The target is the SH3 domain-binding glutamic acid-rich-like protein from Acariformes.

Target sequence: MVVKIFVSGISASKEVKKHQQRAQFILDSFRIEYEKIDVTEPGFEAEKQLMKEVCKRRNDQTALPPQFFNDDEYCGDWIDFETASEEDILPEFLKLKESPSKPKESEEEHKEDDKVKDKEPDEESDPVNGDN

Starting binder sequence: FDSEGYLNHVLNKLNNPNLTKDKKMSYAEFFLEDFEAGIKELEEEGAPEEEIEEYRKLYERLKKIVKEKLN

Predicted starting complex, target first:
Amino acid sequence: MVVKIFVSGISASKEVKKHQQRAQFILDSFRIEYEKIDVTEPGFEAEKQLMKEVCKRRNDQTALPPQFFNDDEYCGDWIDFETASEEDILPEFLKLKESPSKPKESEEEHKEDDKVKDKEPDEESDPVNGDN
Amino acid sequence: FDSEGYLNHVLNKLNNPNLTKDKKMSYAEFFLEDFEAGIKELEEEGAPEEEIEEYRKLYERLKKIVKEKLN
Repeated sequence: MVVKIFVSGISASKEVKKHQQRAQFILDSFRIEYEKIDVTEPGFEAEKQLMKEVCKRRNDQTALPPQFFNDDEYCGDWIDFETASEEDILPEFLKLKESPSKPKESEEEHKEDDKVKDKEPDEESDPVNGDN
Repeated sequence: FDSEGYLNHVLNKLNNPNLTKDKKMSYAEFFLEDFEAGIKELEEEGAPEEEIEEYRKLYERLKKIVKEKLN
């Protein structure tokens, strides 16, 4: 079982660059091992085609990085990954663990909405991003 | 945004004799869609029209390069 994140080493989209960097940071924080596949590099043409053929599309756009796989099995895109991270089911999303009926007993819902504040922006991990 | 680096990267793929035409078309399609997403992103966030127009001109250059190289 190998978790793979399909990324684009060069992109005209700020969101693609931001999301794939963020995803790698989150994976590292959870100590999840993964292989980074840069679909713009030589030798990954089959993976680029796989991404186009199996990844979901949104808003009339082709699938954009980051995209997540476990071996050859599609897990989802950035929106799915972010959701799984926020719901604390990242291993299940990445198919590293059976998907339970997720009772999570984690009634942390009282974090009341502003949970969307999302990330403590003052983390040293993203000083450059803050300057944009 | 390094537009010259981006276009050179695309040209390197399209000029690579070790890639089949099908693979070159796959790269071209990927980069065209990537650039289109970048433009949509700028439009949705309300970027200055001057910046958006600059991206549109670069997109037209990219489309011309793809057409010329994959005919």

All structures and binding effects described here are computed predictions, not measurements.

The first step is F30L, which presumably leaves the binder on par with the running best, the starting design. Phe30, in the binder's second helix, packs against the target's Ser8, Val39, Thr40, Lys48, Met51 and Pro65. Leucine reaches only Val39 and Thr40, so a smaller hydrophobic side chain appears adequate here. Phe30 stays.

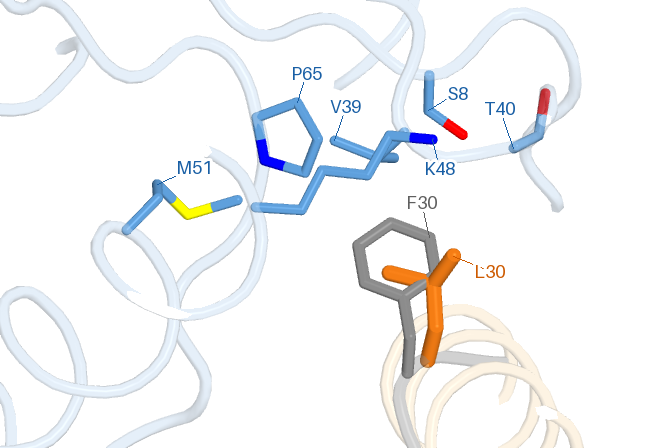
F30L, with the old side chain in gray, the new one in orange and target residues, including Val39, Thr40 and Met51, in blue. Here and below, any dashes link polar atoms that lie close in one sampled model; the description keeps to bonds found in a majority of the models.

The predicted effect of F30A on affinity is strongly detrimental. The complex no longer settles into a reliable pose. Alanine's methyl group is probably too small to cover the target surface that phenylalanine, and in part leucine, can reach.

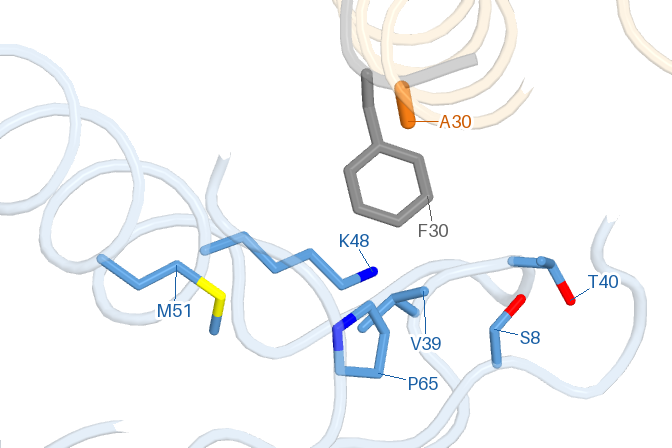
F30A, with target residues including Val39, Thr40 and Pro65.

The Y27R change seems to hurt predicted binding. Tyr27, also in the second helix, packs against the target's Thr40, Glu45 and Lys48 and hydrogen-bonds to its Glu45 and Glu41 backbone. Arginine keeps the backbone bond and forms a salt bridge with that glutamate at position 45, but it loses the ring's packing and brings positive charge near target Lys48. The salt bridge apparently cannot compensate.

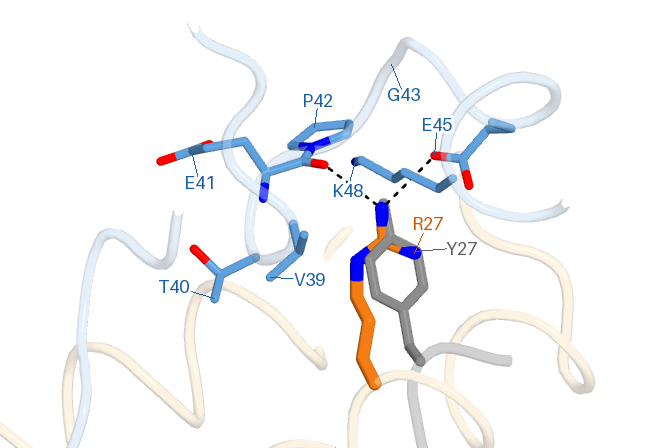
Y27R, with target Glu41, Glu45 and Lys48.

Versus the running best, G38M is predicted to bind about equally well. Gly38, in the second helix, only grazes the target's Ala12 and Ser13. Methionine packs on Ala12, but the binder's Phe35 loses its contact with that residue, so one contact may simply replace another. Glycine stays.

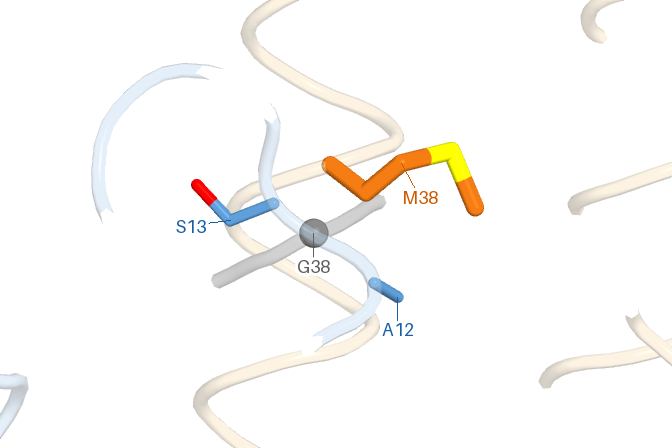
G38M, with target Ala12 and Ser13.

In terms of binding the target, K40R presumably makes little difference. Lys40, further along the second helix, has no lasting contact with the target, whereas arginine packs against and hydrogen-bonds to target Gln61. An added contact need not bring a gain, and the substitution is not kept.

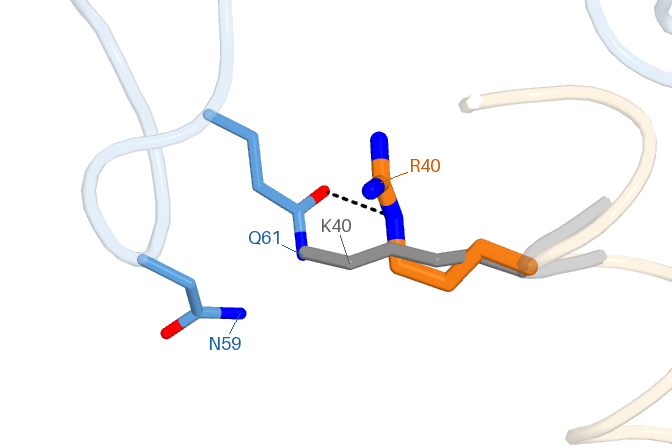
K40R, with target Asn59 and Gln61.

The expected effect of F30D on affinity is detrimental. Aspartate forms salt bridges with the target's Lys48 and Lys52 but keeps Phe30's packing only on Lys48. The binder's Glu29 also loses its own bridge to Lys52, and its Phe31 and Glu33 lose packing. Charge pairing seems to replace hydrophobic coverage only in part.

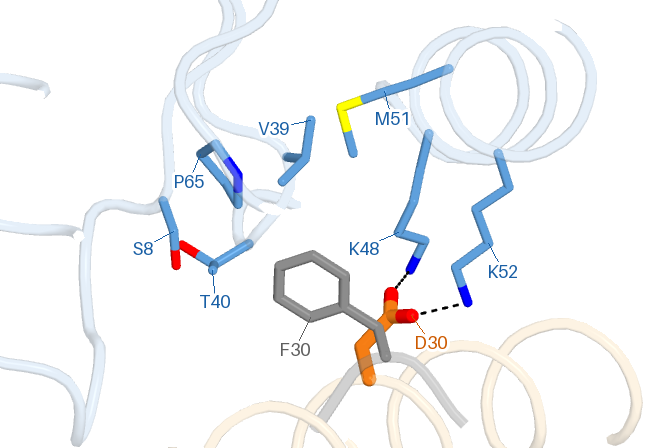
F30D, with target Lys48, Met51 and Lys52.

The F31S change seems to weaken modelled binding. Phe31, in the second helix, rests on target Thr40, while the small, polar serine makes no stable contact. The binder's Tyr6 also lets go of target Ala12, and its Tyr27 loses the bond to the target's Glu41 backbone. This suggests that the ring also supports its neighbors.

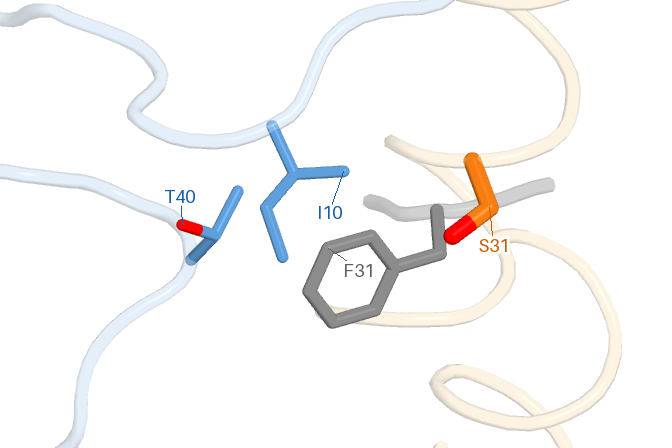
F31S, with target Ile10 and Thr40.

Versus the running best, D34E is predicted to bind far worse. Asp34, in the second helix, packs against a target loop and hydrogen-bonds to its Ser11 and Ala12 backbone. With glutamate, no dependable pose emerges. The charge is unchanged, so the likely problem is reach: an extra methylene would push the carboxylate out of position.

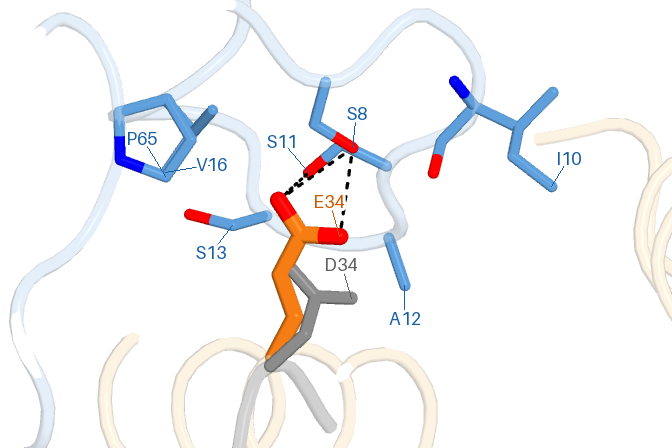
D34E, with target Ser11, Ala12 and Ser13.

In terms of binding the target, Y55R presumably makes the binder far superior to the running best. Tyr55, in the third helix, has no persistent target contact, and arginine merely brushes target Ala12. These contacts do not explain so large a gain. Y55R is carried forward as the new running best.

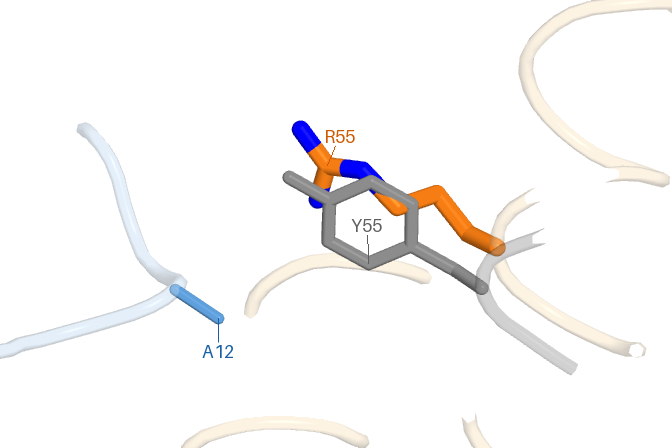
Y55R, with target Ala12.

The predicted effect of Y27K on affinity is strongly detrimental. In the new running best, Tyr27 packs on the target's Thr40, Glu41 and Pro42 and hydrogen-bonds to the Glu41 backbone. Lysine bonds to the Thr40 backbone instead, loses the packing and puts its charge near target Lys48. As with arginine, lost ring contact and repulsion plausibly both contribute.

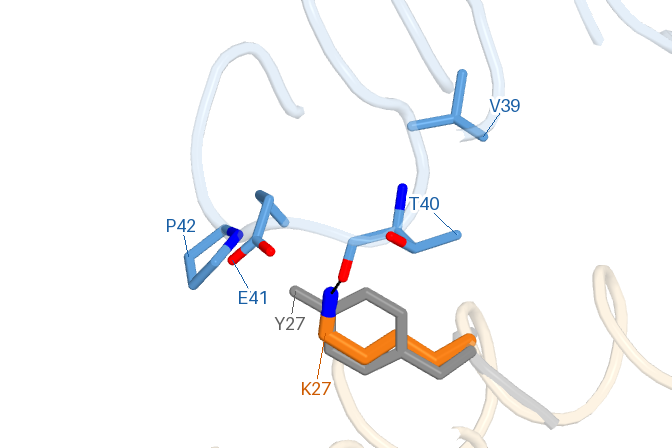
Y27K, with target Thr40, Glu41 and Pro42.

The opposite charge, Y27E, also seems to hurt predicted binding, though less. Glutamate packs on the target's Glu45 and Lys48 and forms a salt bridge with the lysine, but sits close to the like-charged Glu45. Tyrosine's contacts disappear, as does some packing by the binder's Phe30. With both charges on the target here, either sign meets repulsion, which may be why a neutral ring does better.

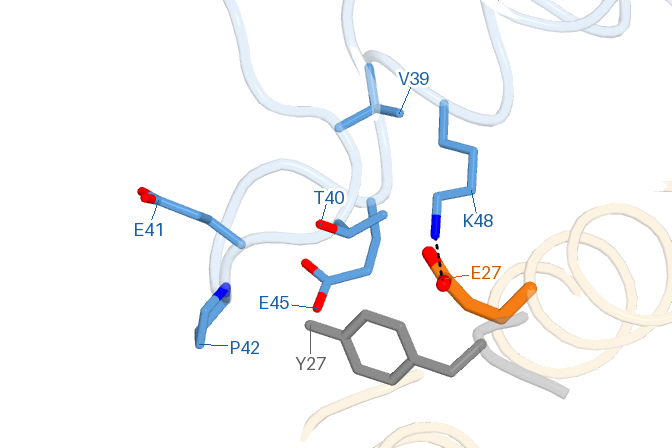
Y27E, with target Glu45 and Lys48.

Versus the running best, E45P is expected to bind worse. The binder's Glu45, near the end of its second helix, forms a salt bridge with target Lys14. Proline has no steady contact there, and a new bond from binder Arg55 to the target's Ala12 backbone does not make up the difference. Proline can also distort a helix, so the lost charge may not be the whole cause.

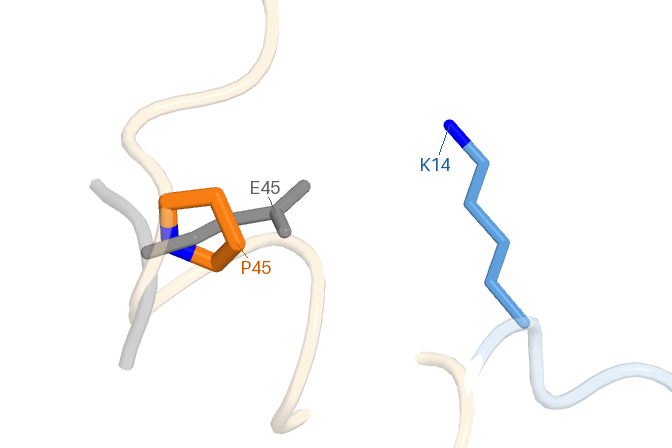
E45P, with target Lys14.

In terms of binding the target, G38I presumably makes the binder far inferior to the running best. Gly38 lies just within reach of the target's Ala12 and Ser13, and isoleucine leaves the complex without a trustworthy pose. Flexible methionine was tolerated before Y55R, so branching close to the backbone may be the problem, rather than size alone.

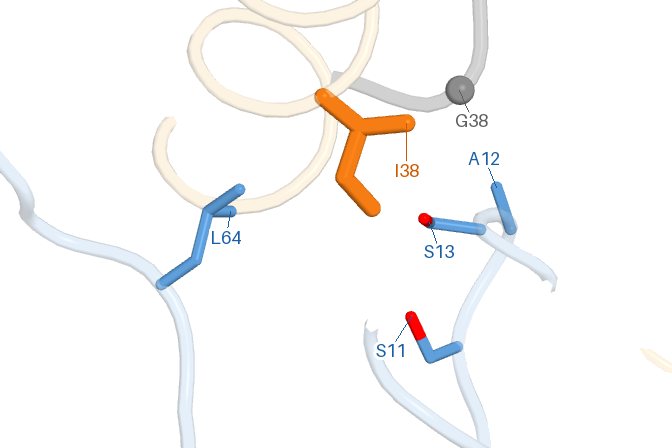
G38I, with target Ser11, Ala12, Ser13 and Leu64.

No appreciable effect on affinity is expected from K13E. Lys13, in the binder's first helix, hydrogen-bonds to the target's Thr40 backbone and forms a salt bridge with its Glu41. Glutamate faces that acid unfavorably but packs on target Pro42, while binder His9 picks up packing and a backbone bond at Thr40. These shifts may cancel out, and Lys13 stays.

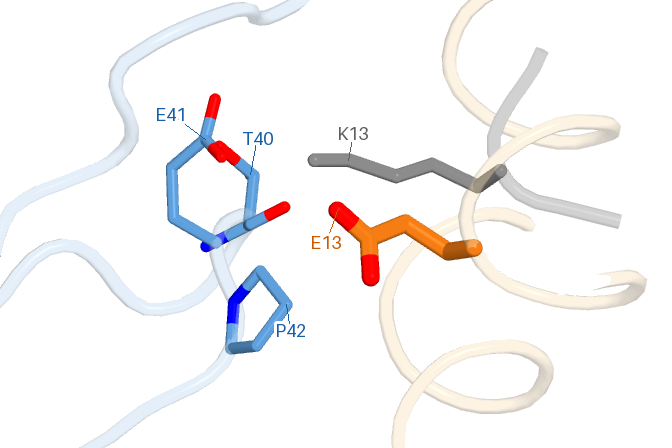
K13E, with target Thr40, Glu41 and Pro42.

The D34Y change seems to hurt predicted binding severely. Asp34's hydrogen bonds to the target's Ser11 and Ala12 backbone give way to a complex with no convincing pose. Together with D34E, this suggests a tight polar site that accommodates neither a longer acid nor a bulky ring.

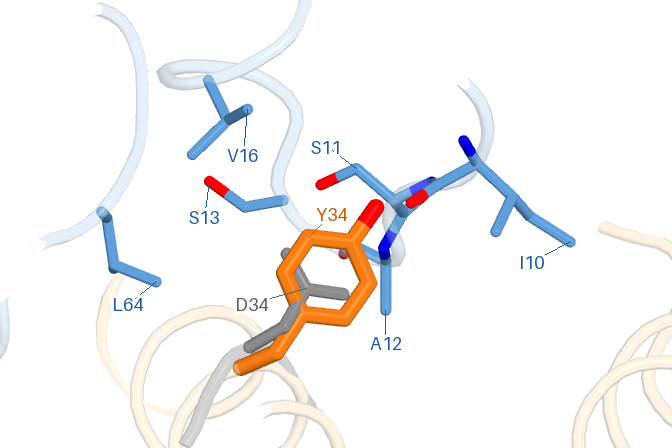
D34Y laid onto the earlier design's pose, with target Ser11, Ala12 and Ser13.

Versus the running best, K23D is predicted to bind better. Lys23, early in the second helix, hardly reaches target Glu45. Aspartate packs against that residue and hydrogen-bonds to target Gln49. The backbone of binder Asp22 also bonds to Gln49, and binder Leu19 and His9 gain packing, while Lys13 loses its salt bridge and Tyr27 shifts its contacts. The shorter side chain may let this end of the helix sit closer. K23D joins Y55R in the running best.

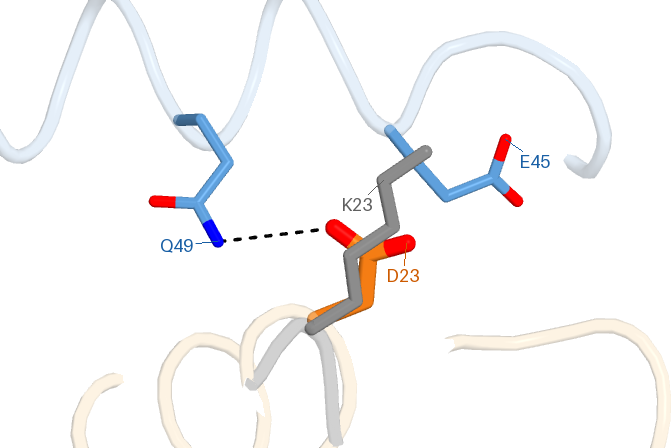
K23D, with the old binder laid onto the new pose and target Glu45 and Gln49 shown.

Tried again in this background, Y27K presumably makes the binder far inferior to the running best. Tyr27 now packs on the target's Val39, Glu45 and Lys48 and hydrogen-bonds to the Val39 backbone. Lysine keeps none of this and again lies near the like-charged Lys48. Binder Leu19 and Asp23 lose their packing on target Glu45, and Asp22 its bond to Gln49, so the ring appears to steady this whole region.

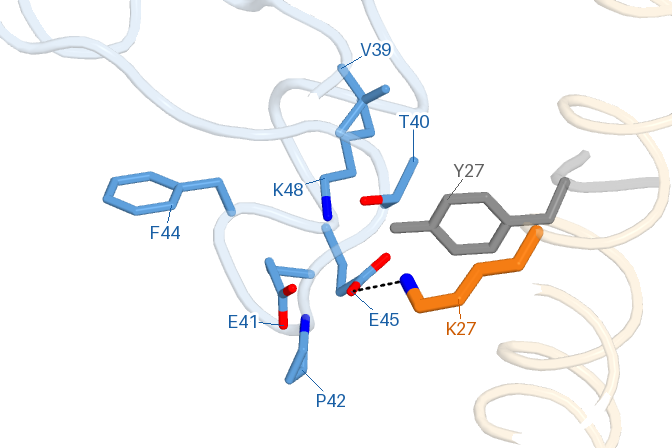
Y27K, with target Val39, Glu45 and Lys48.

The best design overall is Y55R+K23D. It has a confidently modelled interface and is predicted to bind far better than the starting design.

Final binder sequence: FDSEGYLNHVLNKLNNPNLTKDDKMSYAEFFLEDFEAGIKELEEEGAPEEEIEERRKLYERLKKIVKEKLN

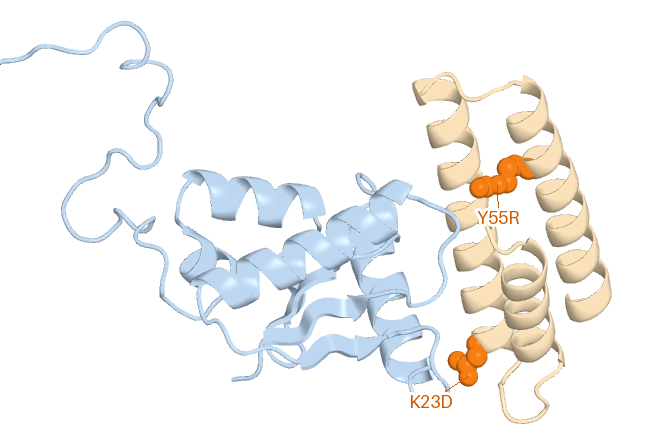
The final complex, with the target in pale blue, the binder in pale orange and the side chains that differ from the start as orange spheres.

The predictions favor a binder whose second helix carries most of the interface. They favor tyrosine at position 27, between the target's Glu45 and Lys48, a sizable hydrophobe such as phenylalanine or leucine at 30, and phenylalanine at 31, against the target's Ile10 and Thr40. The short Asp34 suits the target's Ser11 and Ala12, Asp23 reaches its Gln49, and the binder's Glu45 pairs with its Lys14. Arginine is strongly favored at 55, for reasons the contacts leave open. The binder's Tyr6, His9 and Glu41 also engage the target but were not varied, while positions 13 and 40 tolerate the substitutions tried.

The predictions argue against charge at binder position 27, alanine or aspartate at 30, serine at 31, larger side chains at 34, isoleucine at 38 and proline at 45. On this surface, they favor keeping hydrophobic packing and closely fitted hydrogen bonds over trading them for new salt bridges.